Engineer: The target is an HTH cro/C1-type domain-containing protein from Bacillota: MTDTLEIKKIIRMKGFTLDTLSKKIGISRTSLSYKINNIVEFNAQEIKHIQKILELSNEQRDHIFFAEAVDK

The starting design is a 74-residue minibinder: SRNEREAEKLIRKIRRAMRHAKRALKKASSPLDARFIKDDTKEQLRDFRQYANRQGIESPELEAAIDESFKALD

Co-folded model of the target and the binder:
């Protein structure tokens, strides 16, 4: 599960838009929007790629993409 | 049916998104922060609606959940 608000803040802080980030990942802007909004899941390769592009630590990556314990 | 199962999944995801928004609004540090959270959540709801339309998911319950969620953000 993805923390939509947190990842959107980081995207903006790093100077990306959904349009530019989606191009770097190799998926459509629409697909990225659905994944950020938890409509469709990210796969592992997409998470690794986003982690590199946004320069996320492993802790940040886990907090953003694997926030399952908080949502029960 | 597939349509009903898919609509139920989307409704659960919408309710989860609304719980997240509610928690974030409680922690909002300013009226401007609250506005950004509400606007972002409304964008999420529009994506849920668009996705359902693209997938051909027709559900009065899903439509009601979306409408109620928009209302709650006013």
């Amino acid at each position: 599960m993805t923390d939509t608000l947190e990842i959107k803040k980081i995207i903006r802080m790093k100077g990306f838009t959904l349009d530019t980030l989606s191009k770097k990942i190799g998926i459509s802007r629409t697909s990225l929007s659905y994944k950020i909004n938890n409509i469709v899941e990210f796969n592992a390769q997409e998470i690794k790629h986003i982690q590199k592009i946004l320069e996320l630590s492993n802790e940040q990556r886990d907090h953003i993409f694997f926030a399952e314990a908080v949502d029960k | 049916s597939r349509n009903e199962r898919e609509a139920e999944k989307l409704i659960r995801k919408i309710r989860r998104a609304m719980r997240h928004a509610k928690r974030a609004l409680k922690k909002a540090s300013s009226p401007l922060d609250a506005r950004f959270i509400k606007d972002d959540t409304k964008e999420q709801l529009r994506d849920f609606r668009q996705y359902a339309n693209r997938q051909g998911i027709e559900s009065p319950e899903l439509e009601a959940a979306i409408d109620e969620s928009f209302k709650a953000l006013d």

Where do they meet?

Analyst: The binder's second helix lies against the target's helical residues Thr4, Leu5, Lys8, Ser33, Tyr34 and Asn37, and loop residues Ile39 and Val40. Its first helix reaches target Met1, Ile39 and Asp71. All structures and binding outcomes here are computed, with no measured affinities behind them.

Engineer: Start with K13S and F48L. Binder Lys13 hydrogen-bonds to the backbone of target Ile39, and Phe48 packs against that same residue. What is the predicted effect on binding?

Analyst: Decline, and a large one. No reliable bound arrangement emerges. Shortening both side chains probably loosens the hold on Ile39, though their shares can't be separated.

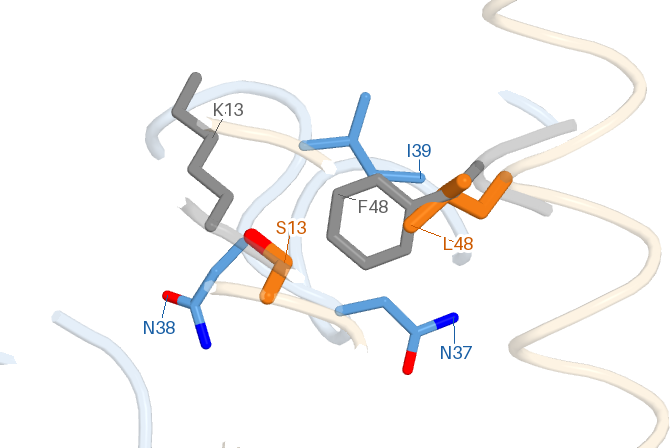
F48L and K13S near target Asn37, Asn38 and Ile39, with old side chains gray, new ones orange and target residues blue. Dashes in these pictures mark polar contacts in a single prediction; some don't hold up in repeat predictions, and the text doesn't count them.

Engineer: How would binding shift with H20A, L32Q and Q50D? Binder His20 touches and hydrogen-bonds to target Asp71, Leu32 has no stable contact, and Gln50 hydrogen-bonds to target Tyr34.

Analyst: It is predicted to strengthen, making this the current lead. Asp50 keeps the Tyr34 bond, while Ala20 and Gln32 make no lasting contact. His20's bond seems dispensable, but the contacts don't explain the gain.

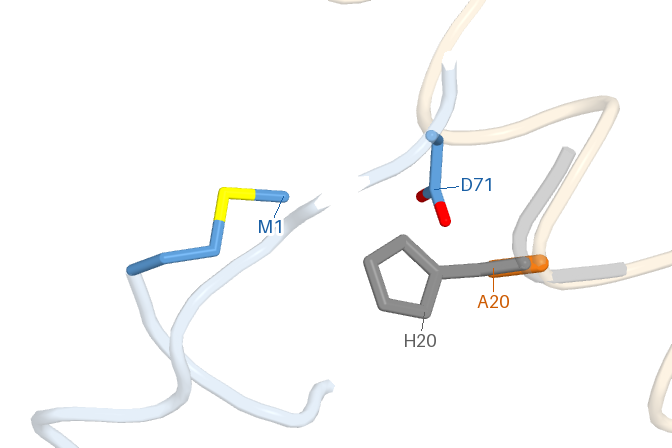
H20A with target Met1 and Asp71.

Engineer: Add K13A, R23P and E43R to that lead. Binder Lys13 bonds to target Ile39, Arg23 forms a salt bridge with Asp71, and Glu43 grazes Lys8 and Asn37. Does it attach better?

Analyst: No, far less well in the prediction. The binder shifts, losing contacts with target Met1, Leu5 and Lys8, while its Lys9 and Leu10 take up Ile39. Ala13 hardly reaches the target and Pro23 loses the bridge. Arg43 pairs with target Asp19 but sits against like-charged Arg29. Proline may also distort the first helix.

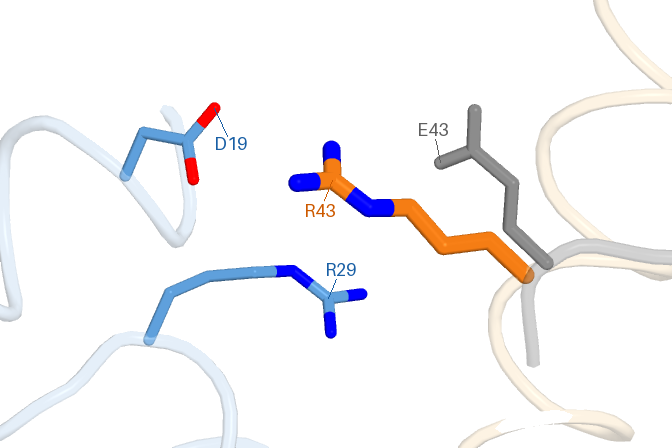
E43R with target Asp19 and Arg29, the old binder laid onto the new pose.

Engineer: Binder Arg19 bonds to target Asp71's backbone, and Asp47 hydrogen-bonds to Ser33 and Asn37 while lying against Tyr34. Do R19N and D47Q compromise recognition?

Analyst: Yes, predicted recognition suffers badly. Asn19 loses contact, and Gln47 rests on target Asn37 and Ile39 without either hydrogen bond. Binder Arg23's salt bridge goes too. A short carboxylate may suit Ser33 and Asn37 better than a longer amide.

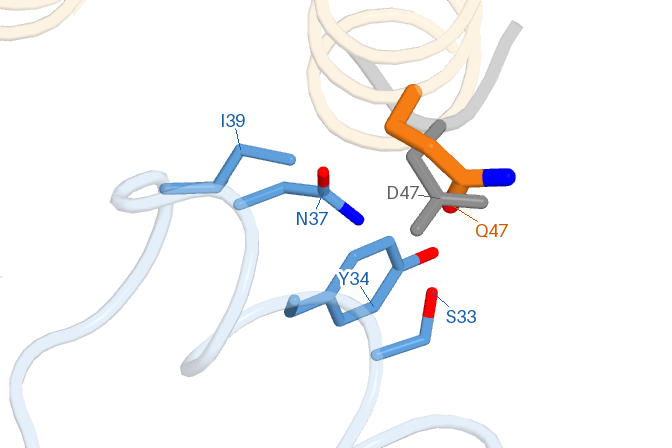
D47Q with target Ser33, Tyr34, Asn37 and Ile39.

Engineer: Next are A24S and D40V. Binder Ala24 brushes target Leu5, while Asp40 lies against Leu5 and Lys8, forming a salt bridge with the lysine. The predicted effect?

Analyst: Improvement, so this becomes the current lead. Ser24 still only brushes Leu5, and binder Val40 packs against Leu5 and Lys8. Binder Phe36 gains target Lys9, and Gln44 gains hydrogen bonds to Thr4 and the Asn37 backbone. Leucine and lysine's hydrocarbon stem plausibly suit a nonpolar neighbor, although Ser24 may contribute.

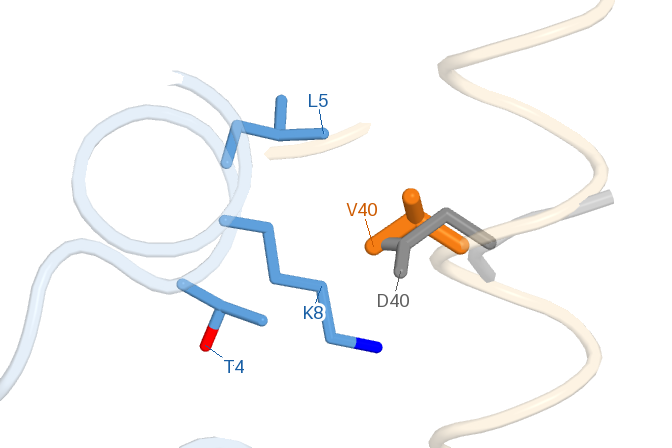
D40V with target Thr4, Leu5 and Lys8.

Engineer: How would binding shift with R19H and F48W? Binder Arg19 now has no persistent contact, and Phe48 sits against target Ile39.

Analyst: It is expected to weaken sharply. His19 stays clear of the target. Trp48 keeps Ile39 and bonds to the Asn37 backbone, but binder Tyr51 loses target Val40. The bigger ring may disturb the packing beside it.

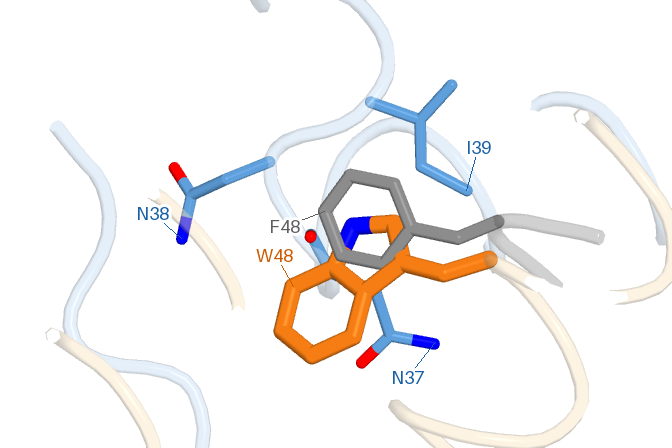
F48W with target Asn37, Asn38 and Ile39.

Engineer: Take D47L, F48V and Y51L. Binder Asp47 bonds to target Ser33 and Asn37, Phe48 touches Ile39, and Tyr51 spans Tyr34, Ile39 and Val40. Is attachment any better?

Analyst: No, it is modelled as far weaker. Leu47 touches target Tyr34, Asn37 and Ile39 but cannot form side-chain hydrogen bonds. Val48 scarcely reaches Ile39, and Leu51 keeps only Tyr34. Hydrophobicity alone seems a poor substitute for polar pairing and broad rings.

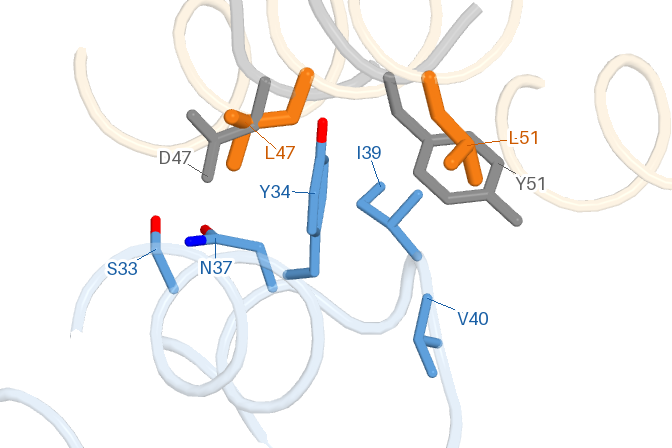
D47L and Y51L with target Ser33, Tyr34, Asn37, Ile39 and Val40.

Engineer: Binder Val40 rests on target Leu5 and Lys8, and Phe48 on Ile39. Do V40R and F48I compromise recognition?

Analyst: Yes, severely in the prediction, which finds no dependable pose. Arginine would bring positive charge near target Lys8, and isoleucine lacks phenylalanine's reach. Either could be responsible.

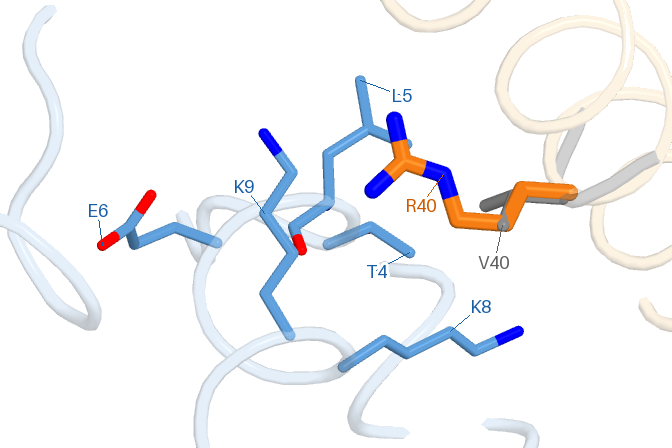
V40R near target Leu5, Lys8 and Lys9, the variant laid onto the earlier design's pose.

Engineer: Now E43I, F48N and D50Y. Binder Glu43 has a salt bridge with target Lys8, Phe48 contacts Ile39, and Asp50 only skims Tyr34 here. A verdict on the predicted effect?

Analyst: Decline, a steep one, with no trustworthy placement of the binder. Removing a charge partner for Lys8 and offering Ile39 a polar amide are both plausible costs.

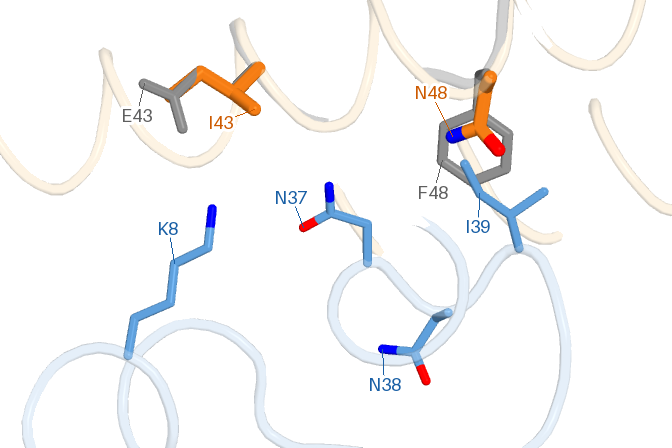
E43I and F48N near target Lys8, Asn37 and Ile39, the variant laid onto the earlier design's pose.

Engineer: Binder Tyr51 covers target Tyr34, Ile39 and Val40, while Arg54 lightly touches Thr30 and Tyr34. How would binding shift with Y51M and R54S?

Analyst: It is predicted to weaken. Met51 keeps target Tyr34 and Ile39 but misses Val40, Ser54 makes no lasting contact, and binder Gln44 loses its packing against Thr4. A flexible chain probably covers this patch less fully than a ring.

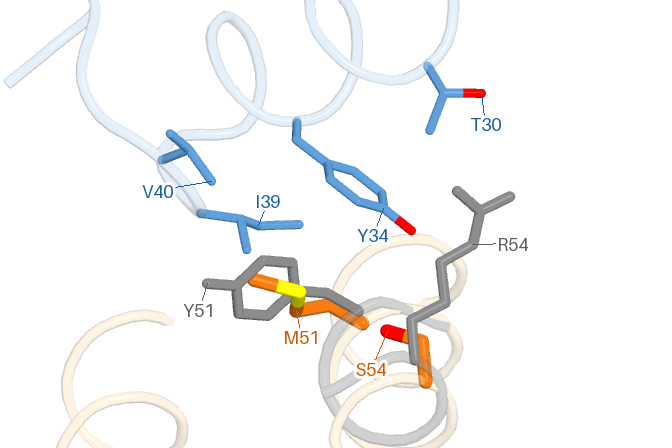
Y51M and R54S with target Thr30, Tyr34, Ile39 and Val40.

Engineer: Consider V40D, D47H and R54M. Binder Val40 contacts target Leu5 and Lys8, Asp47 bonds to Ser33 and Asn37, and Arg54 grazes Thr30 and Tyr34. Does this candidate attach better?

Analyst: No, predicted binding is far poorer, with no convincing complex. Earlier leads dock with Asp40, so that reversal alone is an unlikely explanation. Bulky histidine may not reproduce Asp47's hydrogen bonds.

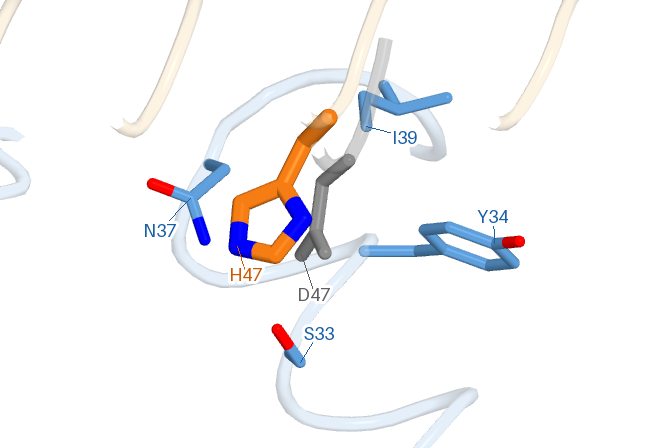
D47H with target Ser33, Tyr34, Asn37 and Ile39.

Engineer: Do T41H, I57V and P60A compromise recognition? Binder Thr41 is in the second helix, Ile57 in a loop and Pro60 in the third helix, none in regular contact with the target.

Analyst: No, predicted recognition improves, and this becomes the current lead. The new residues make no stable contacts either, and binder Gln44 loses target Thr4. The contacts don't account for the gain, which might come from the binder's own fold.

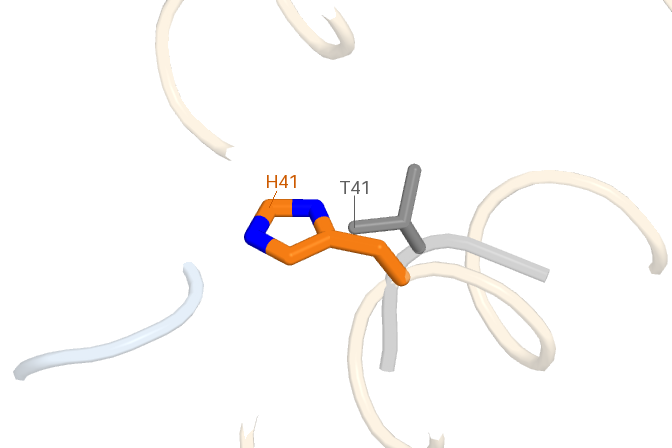
T41H, with no target residue close enough to be drawn.

Engineer: Then F48D and D50Y. Binder Phe48 lies against target Ile39, and Asp50 hydrogen-bonds to Tyr34 in this lead. The predicted effect?

Analyst: Decline, by a wide margin, and the pose is unresolved. A carboxylate beside nonpolar Ile39 is probably costly, though Tyr50's bulk could also interfere.

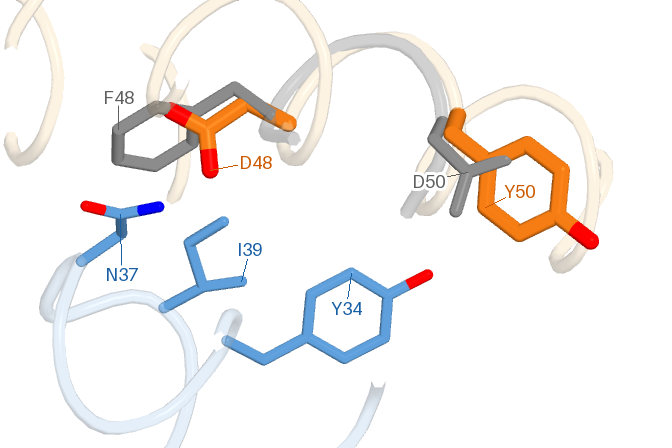
F48D and D50Y near target Tyr34, Asn37 and Ile39, the variant laid onto the earlier design's pose.

Engineer: How would binding shift with D47E, F48Y and Y51F? Binder Asp47 bonds to target Ser33 and Asn37, Phe48 touches Ile39, and Tyr51 spans Tyr34, Ile39 and Val40.

Analyst: It is expected to weaken. Glu47 keeps only target Ser33, and Phe51 misses Val40. Tyr48 holds Ile39 and adds a bond to the Asn37 backbone, while binder Lys13 and Gln44 gain bonds too. Those additions apparently don't make up for the altered fit around Tyr34.

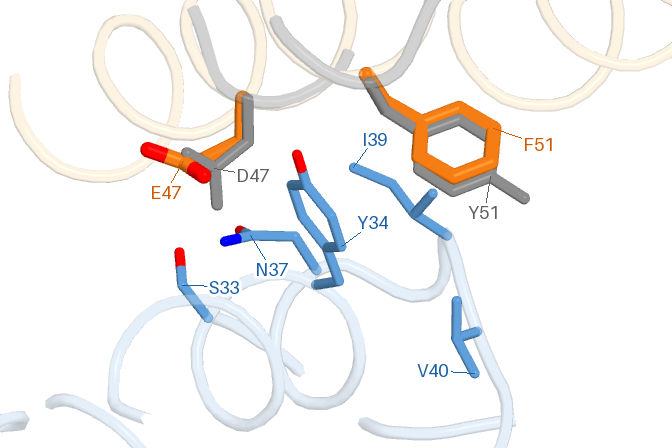
D47E and Y51F with target Ser33, Tyr34, Asn37, Ile39 and Val40.

Engineer: Binder Arg54 now hydrogen-bonds to target Tyr34, alongside Asp47 on Ser33 and Asn37, and Phe48 on Ile39. Is attachment better after D47Q, F48W and R54I?

Analyst: No, it is computed to be much worse, with no reliable pose. Gln47 and Trp48 each appear in earlier candidates that lose ground, and isoleucine's side chain cannot bond to Tyr34. The costs may accumulate.

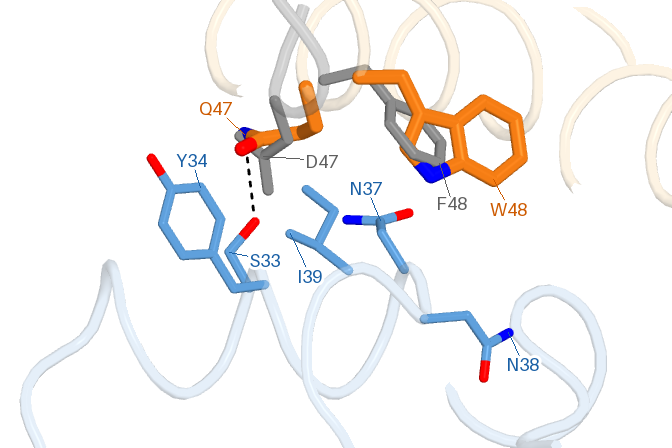
D47Q and F48W with target Ser33, Tyr34, Asn37 and Ile39.

Engineer: Do Q44R, Y51H and R54F compromise recognition? Binder Gln44 nestles against target Asn37 and bonds to its backbone, Tyr51 covers Tyr34, Ile39 and Val40, and Arg54 bonds to Tyr34.

Analyst: Yes, heavily in the prediction, and the binder's position is uncertain. Arginine may crowd Asn37, histidine is a smaller, more polar cover for the patch, and phenylalanine offers no hydrogen bond.

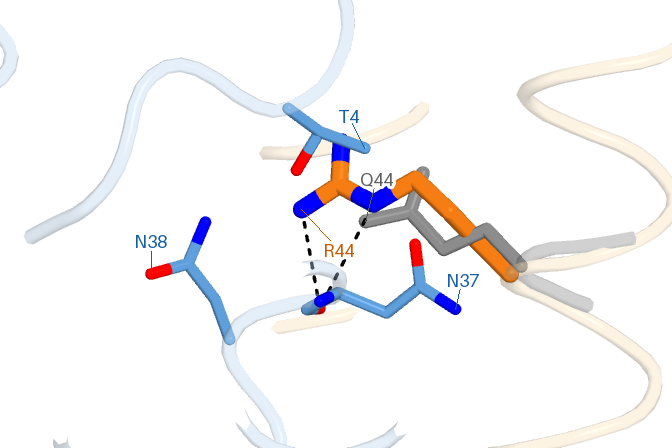
Q44R with target Thr4, Asn37 and Asn38.

Engineer: What about S24F and Q44E? Binder Ser24 just brushes target Leu5, and Gln44 bonds to the Asn37 backbone. A verdict on the predicted effect?

Analyst: Decline, a major one, without a credible complex. Glutamate cannot donate a hydrogen bond to a backbone carbonyl as glutamine can, and Phe24 may be too bulky near Leu5. Neither mutation is tested alone.

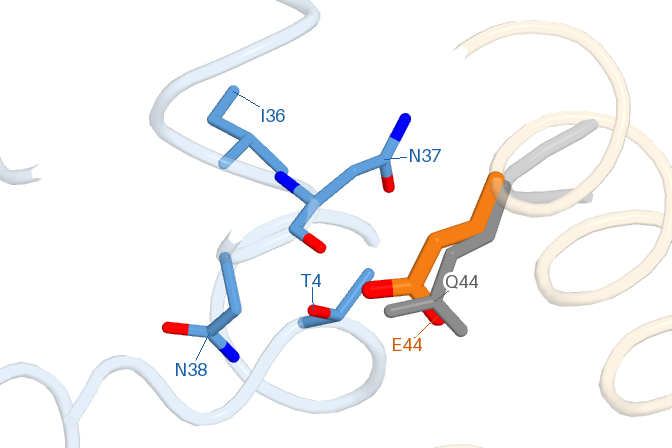
Q44E near target Thr4, Ile36, Asn37 and Asn38, the variant laid onto the earlier design's pose.

Engineer: How would binding shift with D50H and Y51F? Binder Asp50 bonds to target Tyr34, and Tyr51 lies across Tyr34, Ile39 and Val40.

Analyst: It is predicted to stay about the same, so the current lead stands. His50 keeps the hydrogen bond, and Phe51 reaches all three residues. The ring at 51 seems to matter more than its hydroxyl, and Phe51's earlier loss of target Val40 may reflect the accompanying mutations.

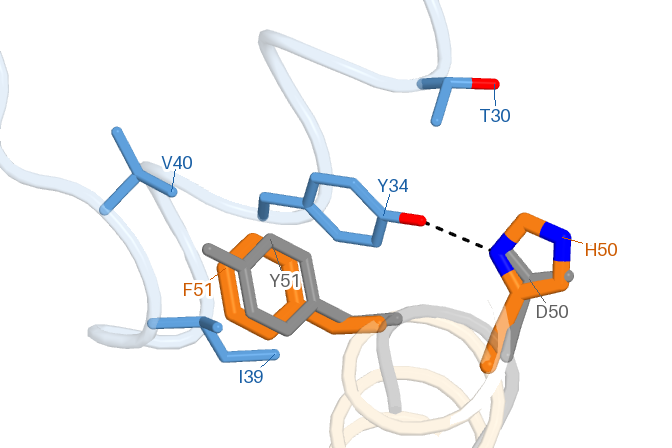
Y51F and D50H with target Thr30, Tyr34, Ile39 and Val40.

Engineer: Which design comes out best?

Analyst: The one carrying H20A, L32Q, Q50D, A24S, D40V, T41H, I57V and P60A. It has a confidently modelled interface and is predicted to bind far better than the start. Its sequence is: SRNEREAEKLIRKIRRAMRAAKRSLKKASSPQDARFIKDVHKEQLRDFRDYANRQGVESAELEAAIDESFKALD

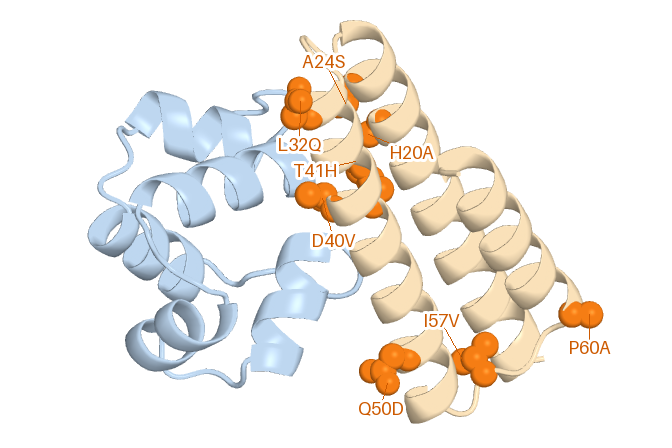
The whole final complex, with the target pale blue, the binder pale orange and side chains that differ from the start as orange spheres.

Engineer: So what does this target want from a binder?

Analyst: The predictions favor two nonpolar patches joined by well-fitted hydrogen bonds, mostly from the binder's second helix. Binder Phe36, Ile37 and Val40 cover target Leu5, with Phe36 also reaching Lys9 and Arg12, and Val40 reaching Lys8. At the other patch, they favor phenylalanine at binder 48 against target Ile39, and tyrosine or phenylalanine at 51 across Tyr34, Ile39 and Val40.

Between the patches, they favor binder Gln44 for the target's Asn37 backbone and short, acidic Asp47 for Ser33 and Asn37. Target Tyr34 takes hydrogen bonds from Arg54 and from position 50, where glutamine, aspartate and histidine all serve. From the first helix, Lys13 holds the target's Ile39 backbone and Arg16 touches Met1.

The predictions disfavor replacing binder Lys13, Gln44, Asp47 or Phe48, putting a charge at 40, shrinking the ring at 51, or placing proline mid-helix. These mutations all come in combinations, so the cost of each is inferred.